# Antibody substitutions against an XRE family transcriptional regulator

The target is an XRE family transcriptional regulator from Candidatus Roizmanbacteria, possibly a single domain of it. The site combines helical surface with neighboring loops, and the binder is an antibody Fv.

Target sequence: MVGYKRLTDISGYIKLLFNVRENFFYEKLGNVILRLRENKKLTQEQLCFLCEINRSYLFKIERGLTNPSIKTLSKICKTLRIKICDLIKKI

Starting design: VH: DVQLQESGPSLVKPSQTLSLTCSVTGDSITNDAWSWIRKFPGNRLEYMGYVLTKRNIFYNPSLKSRISITRDTSKNQYYLDLNSVTTEDTATYYCANSLGEYWGQGTLVTVSA VL: DIVLTQSPATLSVTPGNSVSLSCRASQSIGDVLHWYQQKSHESPRLLIKFASELESGIPSRFSGSGSGTDFTLSINSVETEDFGMYFCQQVHKLPYTFGGGTKLEIK

The predicted pose of the binder on its target:
């Protein structure tokens, strides 16, 4: 991990990782989110309710059909009680 | 305000390659996966495939190796190439995003000698 | 491939009456089923996502229900603008597949 000092620096670093690592990253990220959600016994509908995100958007994220925003990743991580950096490590 | 528009030839001879373009406005094509769907005479719809990236692509096995879907992010366009067409490929071709929230107007392609 | 069977093939209704359209999947697809309307000379229009979620901008007289293999699209008090073709689509497993359609026509 490159050193950084603020939450905005963390967001910029994650975007850099997405740009440097190929789009396979989003597919693998979606799989990790799916597995974490299922391990918590949550439906997509339940996770969307808790995260305040659109179900179509979560569906696309889990299937690797979109590039999720850092804001959305943060909401998901808070609900699943995992840090963004730990989510990325599982990829 | 996302809009999709198909363009390309309306008539293609058998054994040639059918090539279509979908122009997307109102959003970046990097934000979704983009599909081709066709409707045959008689109202049968077939999902042909999608592209998100060079490495995240799906092609319907019914089309075997005849199909290629590619994109050009600088033009905000994506493309269909269907090789070795026959009269059975005559259909209205639609571009659409992954979940079908947005569709083009459709373009009728006739395959005839 | 997952086969979707729509019935009836044609449904005749007087405006103001309510109708239900059926879609049955050859295997369980959870609730990952979408409904489309297609009028003559138009592209398909998404009505319902995930069996029951009404798409933004679609009139509330449209509703969807079902899960597993049996799904229903309901139109309460059909209006003249509702006549046309209706298709279901499963987005559970690739290749995604469509039903054969139900034509809704004026009685």
């Amino acid at each position: 991990m490159v050193g950084y000092k603020r939450l905005t620096d963390i967001s910029g670093y994650i975007k850099l990782l997405f740009n440097v690592r190929e789009n396979f990253f989003y597919e693998k990220l979606g799989n990790v989110i799916l597995r974490l959600r299922e391990n918590k016994k949550l439906t997509q509908e339940q996770l969307c309710f808790l995260c305040e995100i659109n179900r179509s958007y979560l569906f696309k994220i889990e299937r690797g059909l979109t590039n999720p925003s850092i804001k959305t990743l943060s909401k998901i991580c808070k609900t699943l009680r995992i840090k963004i950096c730990d989510l990325i490590k599982k990829i | 305000d996302v809009q999709l528009q198909e363009s390309g030839p309306s008539l293609v001879k058998p054994s040639q390659t059918l090539s279509l373009t979908c122009s997307v406005t109102g959003d970046s094509i990097t934000n979704d996966a983009w599909s081709w769907i066709r409707k045959f005479p008689g109202n049968r719809l077939e999902y042909m495939g999608y592209v998100l990236t060079k490495r995240n692509i799906f092609y319907n096995p019914s089309l075997k190796s005849r199909i290629s879907i590619t994109r050009d992010t600088s033009k905000n366009q994506y493309y269909l190439d269907l090789n070795s067409v026959t009269t059975e490929d005559t259909a209205t071709y639609y571009c659409a995003n992954s979940l079908g929230e947005y569709w083009g107007q459709g373009t009728l392609v006739t395959v005839s000698a | 491939d997952i086969v979707l069977t729509q019935s009836p093939a044609t449904l005749s209704v007087t405006p103001g009456n309510s109708v239900s359209l059926s879609c049955r999947a050859s295997q369980s697809i959870g609730d990952v089923l979408h409904w489309y309307q297609q009028k003559s000379h138009e592209s398909p229009r998404l009505l319902i996502k995930f069996a029951s979620e009404l798409e933004s901008g679609i009139p509330s007289r449209f509703s969807g229900s079902g899960s597993g293999t049996d799904f229903t699209l309901s139109i309460n008090s059909v209006e003249t603008e509702d006549f046309g073709m209706y298709f279901c689509q499963q987005v559970h497993k690739l290749p995604y597949t469509f039903g054969g359609g139900t034509k809704l026509e004026i009685k």

Numbering runs sequentially along each chain. The structures here are computed, as is every gain, loss or tie; nothing is measured.

## Heavy-chain N31V+D32Y

Heavy-chain N31 makes a backbone hydrogen bond to target T66, and D32 forms a salt bridge with target K60. In silico, this mutant's affinity falls far below that of the starting design, which remains the running best. No reliable pose emerges. Losing the charge pair is a plausible cause, though N31V may contribute.

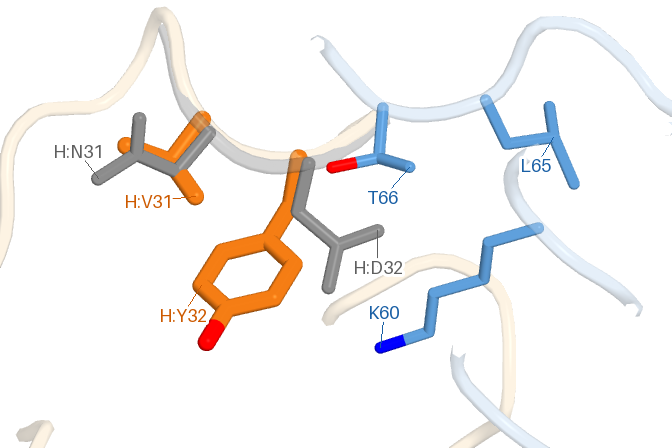
Heavy-chain N31V+D32Y on the earlier pose near target K60, L65 and T66, with old side chains gray, new ones orange and target residues blue. In every panel, a dashed line is a polar contact in that particular model; the discussion ignores those that don't recur across predictions.

## Heavy-chain L99F + light-chain F50I

Heavy-chain L99 lies against target S56, F59 and K60, and light-chain F50 against target R55, S56 and F59. Applied to the running best, the pair is predicted to strongly disfavor binding. The mutant cannot be placed with confidence. Both positions stay hydrophobic, so shape may matter on this shared stretch of helix.

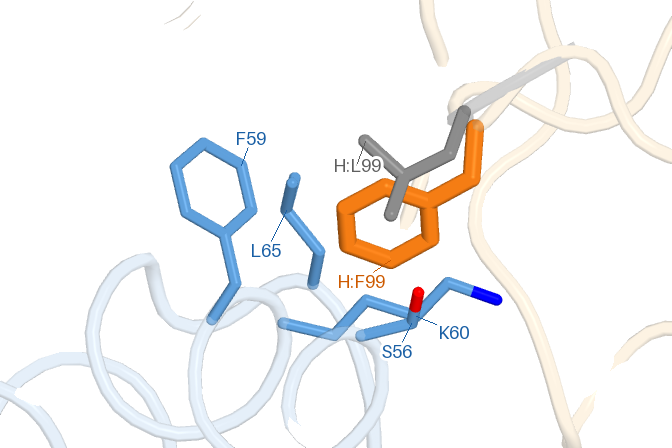
Heavy-chain L99F on the earlier pose, with target S56, F59, K60 and L65.

## Heavy-chain D32G + light-chain F50I

This mutant removes the heavy-chain acid paired with target K60 and the light-chain ring covering target R55, S56 and F59. Its modelled bond with the target is much weaker than in the running best. There is no dependable pose to inspect, and either loss could be responsible.

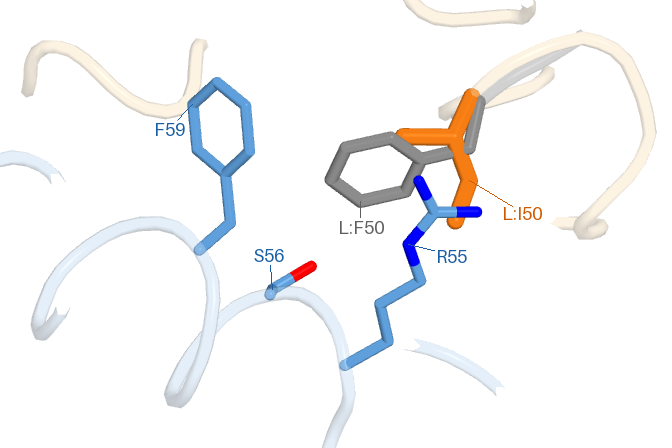
Light-chain F50I on the earlier pose, with target R55, S56 and F59.

## Heavy-chain D32W+S98Q

Consider replacing heavy-chain D32, the partner of target K60, together with S98, which touches target L65. Predicted affinity is lowered relative to the running best. W32 rests against target Y57, K60 and T66, Q98 contacts K60 instead of L65, and heavy-chain N31 gains a backbone hydrogen bond with target N67. These contacts apparently do not make up for the lost salt bridge and L65 packing.

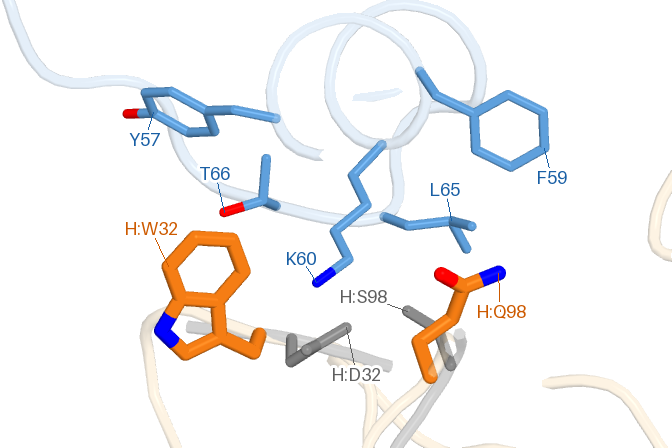
Heavy-chain D32W+S98Q, with target Y57, F59, K60, L65 and T66.

## Heavy-chain T30Y+R55G

Heavy-chain T30 makes a backbone hydrogen bond to target N67, while heavy-chain R55 leans on target F24. The mutant's computed engagement with the target intensifies, and it becomes the running best.

Y30 keeps the hydrogen bond and adds packing against N67. G55 only grazes target N23 and F24, but heavy-chain N56 trades its hydrogen bond to the target G64 backbone for one to target Y26, against which it also packs. Removing arginine may let this loop settle closer, although the tyrosine could equally account for the gain.

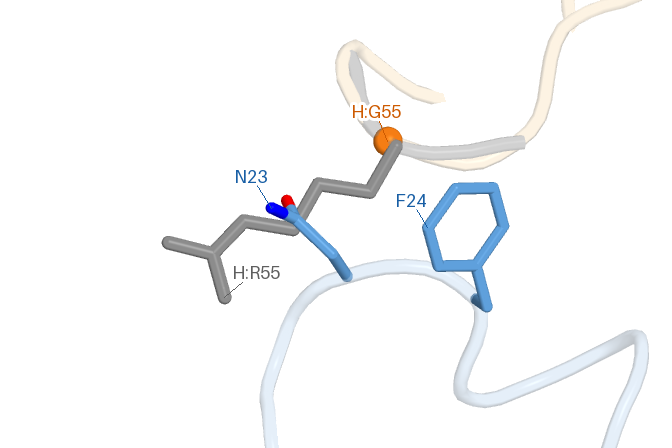
Heavy-chain R55G near target N23 and F24, with the old binder laid onto the new pose.

## Heavy-chain Y30E + light-chain V32K

Heavy-chain Y30 sits against target N67, and light-chain V32 against target F59. In silico, affinity is on par with the running best, so neither substitution is kept. E30 has little contact with N67, and K32 still touches F59 but brings positive charge near target R55. Heavy-chain N56 gains a hydrogen bond to the target F25 backbone, which may offset those drawbacks.

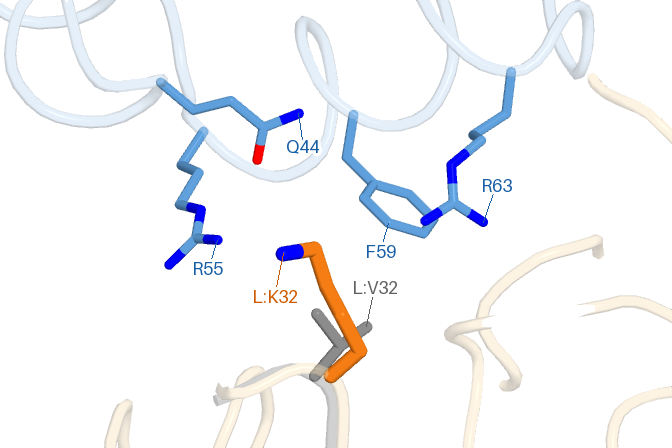
Light-chain V32K, with target Q44, R55, F59 and R63.

## Heavy-chain D32R+L52F

Heavy-chain D32 pairs with target K60, and L52 nestles against target Y26, L65 and T66. Together, the substitutions are predicted to disfavor binding heavily. No trustworthy pose results. Arginine would be expected to repel K60, and phenylalanine may crowd the space leucine fills.

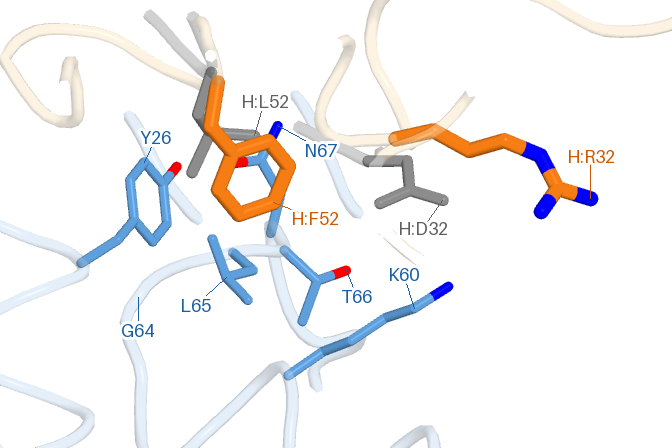
Heavy-chain D32R+L52F on the earlier pose, with target Y26, K60 and G64 through N67.

## Heavy-chain Y30T + light-chain F50Y

This restores threonine at the heavy-chain position touching target N67 and adds a hydroxyl to the light-chain ring on target R55, S56 and F59. The predicted bond is far weaker than in the running best, and the pose is uncertain. Since the starting design docks with T30, suspicion falls more on F50Y, though it is not tested alone.

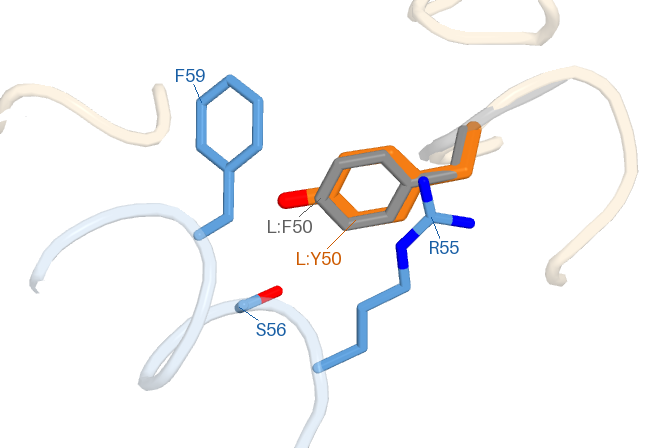
Light-chain F50Y on the earlier pose, with target R55, S56 and F59.

## Heavy-chain S98Y + light-chain F50W

Consider enlarging both heavy-chain S98, next to target L65, and light-chain F50, on target R55, S56 and F59. Computed affinity drops below the running best.

Both new rings keep those partners, but the pose shifts. Light-chain Y96 gains a hydrogen bond to target R63, while heavy-chain Y30, N31 and A33 lose their backbone hydrogen bonds to target N67, T66 and L65, respectively. The added bulk probably pushes the antibody out of register with that loop.

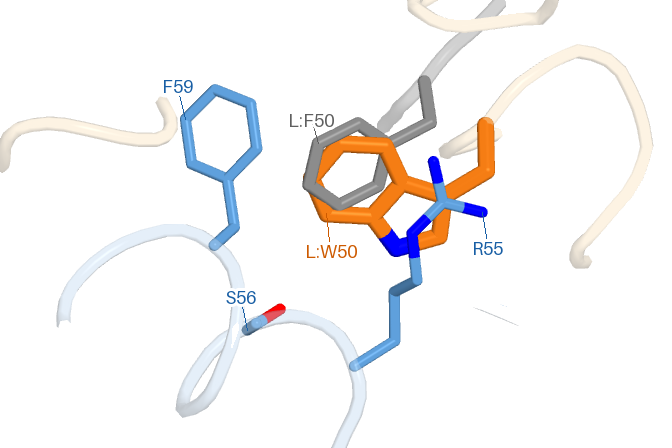
Light-chain F50W, with target R55, S56 and F59.

## Heavy-chain D32Y+L99S

Heavy-chain D32 and L99 both touch target K60, and L99 also covers target S56 and F59. The mutant's modelled engagement fades sharply against the running best, with no convincing pose. Stripping charge pairing and hydrophobic packing from the same lysine is a likely explanation.

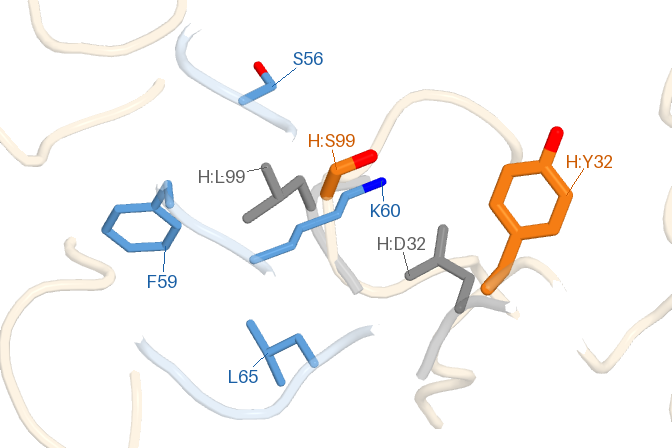
Heavy-chain D32Y+L99S on the earlier pose, with target S56, F59, K60 and L65.

## Light-chain V91I+L94R

Light-chain V91 contacts target F59 and makes a backbone hydrogen bond to target R63; L94 has no consistent partner. In silico, affinity improves, and both substitutions enter the running best. I91 preserves valine's contacts, while R94 forms a salt bridge with target E27. Giving an idle position a charged partner is the more visible explanation, but isoleucine may also fit F59 better.

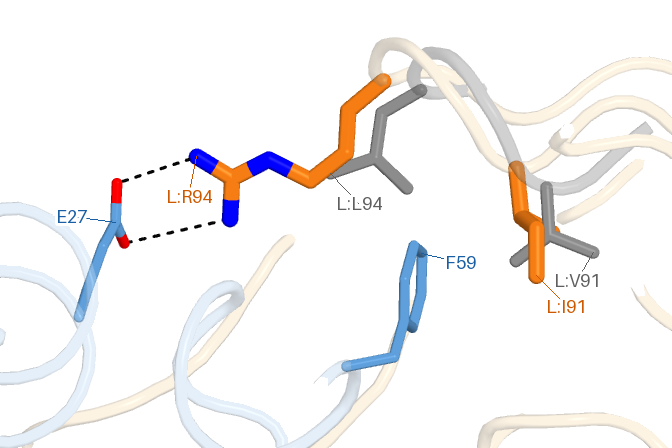
Light-chain V91I+L94R, with target E27 and F59.

## Heavy-chain L52M+L99M

Heavy-chain L52 touches target Y26, L65 and T66, and L99 touches target S56, F59 and K60. Applied to the running best, the methionines are predicted to disfavor binding.

M99 keeps its partners, but M52 loses Y26. Heavy-chain N56 also stops packing there and regains its hydrogen bond to target G64, while heavy-chain T53 picks up Y26. The flexible, unbranched side chains may hold these surfaces less snugly than leucine.

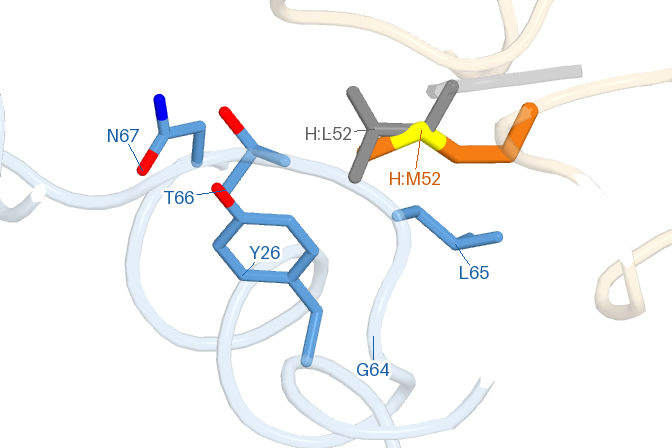
Heavy-chain L52M, with target Y26 and G64 through N67.

## Heavy-chain G55A + light-chain F50Y

Heavy-chain G55 now shares a backbone hydrogen bond with target F24, and light-chain F50 still covers target R55, S56 and F59. In this mutant, the computed bond with the target is much weaker than in the running best.

A55 keeps its hydrogen bond and touches target N23, and heavy-chain Y30 gains a hydrogen bond to target D9. Light-chain Y50 hydrogen-bonds to S56 instead of packing on it, while light-chain K49 loses its own bond to that serine. The hydroxyl may displace K49, but these contacts hardly explain so large a drop.

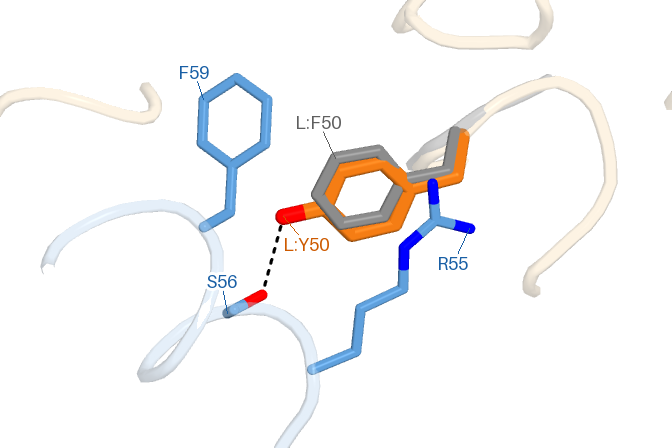
Light-chain F50Y near target R55, S56 and F59, with the old binder laid onto the new pose.

## Heavy-chain N56D + light-chain V32E

Consider acids in place of heavy-chain N56, which packs on target F24 and Y26 and hydrogen-bonds to the F25 and Y26 backbone, and light-chain V32, which touches target F59. Predicted affinity is raised, making this the running best.

D56 keeps those contacts and adds a hydrogen bond to the target E27 backbone. A carboxylate suits backbone NH groups at the start of a helix, which may outweigh the nearby negative charge of E27. Light-chain E32 retains F59 and forms a salt bridge with target R63. Heavy-chain N31 also gains a hydrogen bond to target N67, and heavy-chain T53 packs on Y26. Either acid could drive the gain.

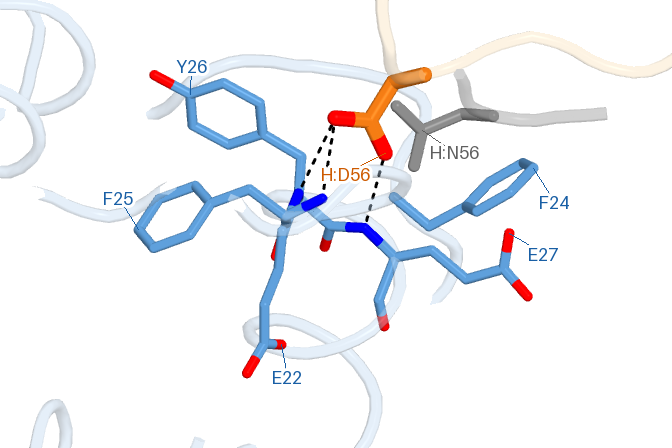
Heavy-chain N56D, with target E22 and F24 through E27.

## Light-chain F50Y+H92D

Light-chain F50 lies over target R55, S56 and F59, and H92 makes a backbone hydrogen bond to target R63. Modelled engagement fades steeply, so the running best stands. No credible pose is found. F50Y is the common thread with earlier large losses, though D92 could also repel light-chain E32.

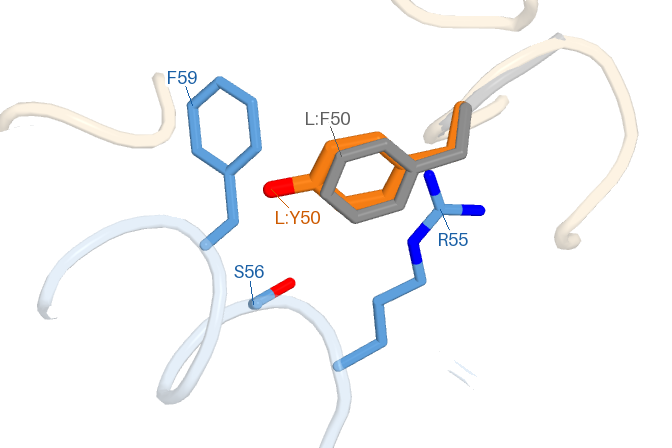
Light-chain F50Y on the earlier pose, with target R55, S56 and F59.

## What the predictions favor

The best design carries heavy-chain T30Y+R55G+N56D and light-chain V32E+V91I+L94R. It has a confidently modelled interface and is predicted to bind far better than the start.

Final design: VH: DVQLQESGPSLVKPSQTLSLTCSVTGDSIYNDAWSWIRKFPGNRLEYMGYVLTKGDIFYNPSLKSRISITRDTSKNQYYLDLNSVTTEDTATYYCANSLGEYWGQGTLVTVSA VL: DIVLTQSPATLSVTPGNSVSLSCRASQSIGDELHWYQQKSHESPRLLIKFASELESGIPSRFSGSGSGTDFTLSINSVETEDFGMYFCQQIHKRPYTFGGGTKLEIK

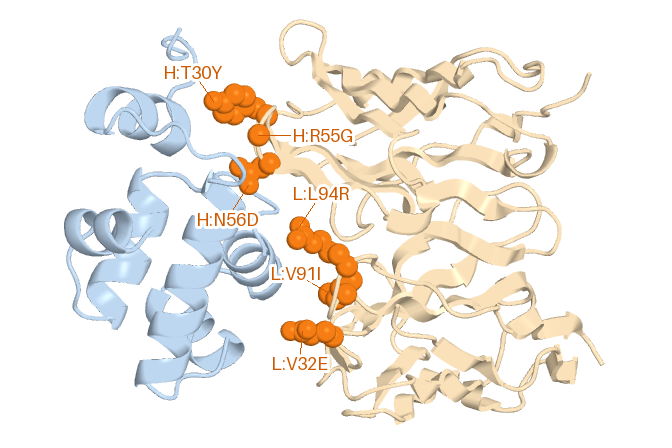
The final complex, with the target pale blue, the binder pale orange and side chains that differ from the start as orange spheres.

Every substitution comes paired with another, so individual preferences are inferences. On the target helix bearing S56, F59 and K60, the predictions favor light-chain F50, heavy-chain L99 and an acidic heavy-chain D32. Every mutant altering one of these fares worse. Along target L65 to N67, they favor intact backbone hydrogen bonds from heavy-chain 30, 31 and 33, with leucine at 52 and a small residue at 98.

The predicted gains lie around that core: heavy-chain Y30 against target N67, heavy-chain G55 and D56 against target F24 to E27, and light-chain I91 on target F59. Complementary charges also appear welcome, with light-chain E32 facing target R63 and light-chain R94 facing target E27. The models argue against removing the acid beside target K60, reshaping the leucines, or adding even a hydroxyl to light-chain F50.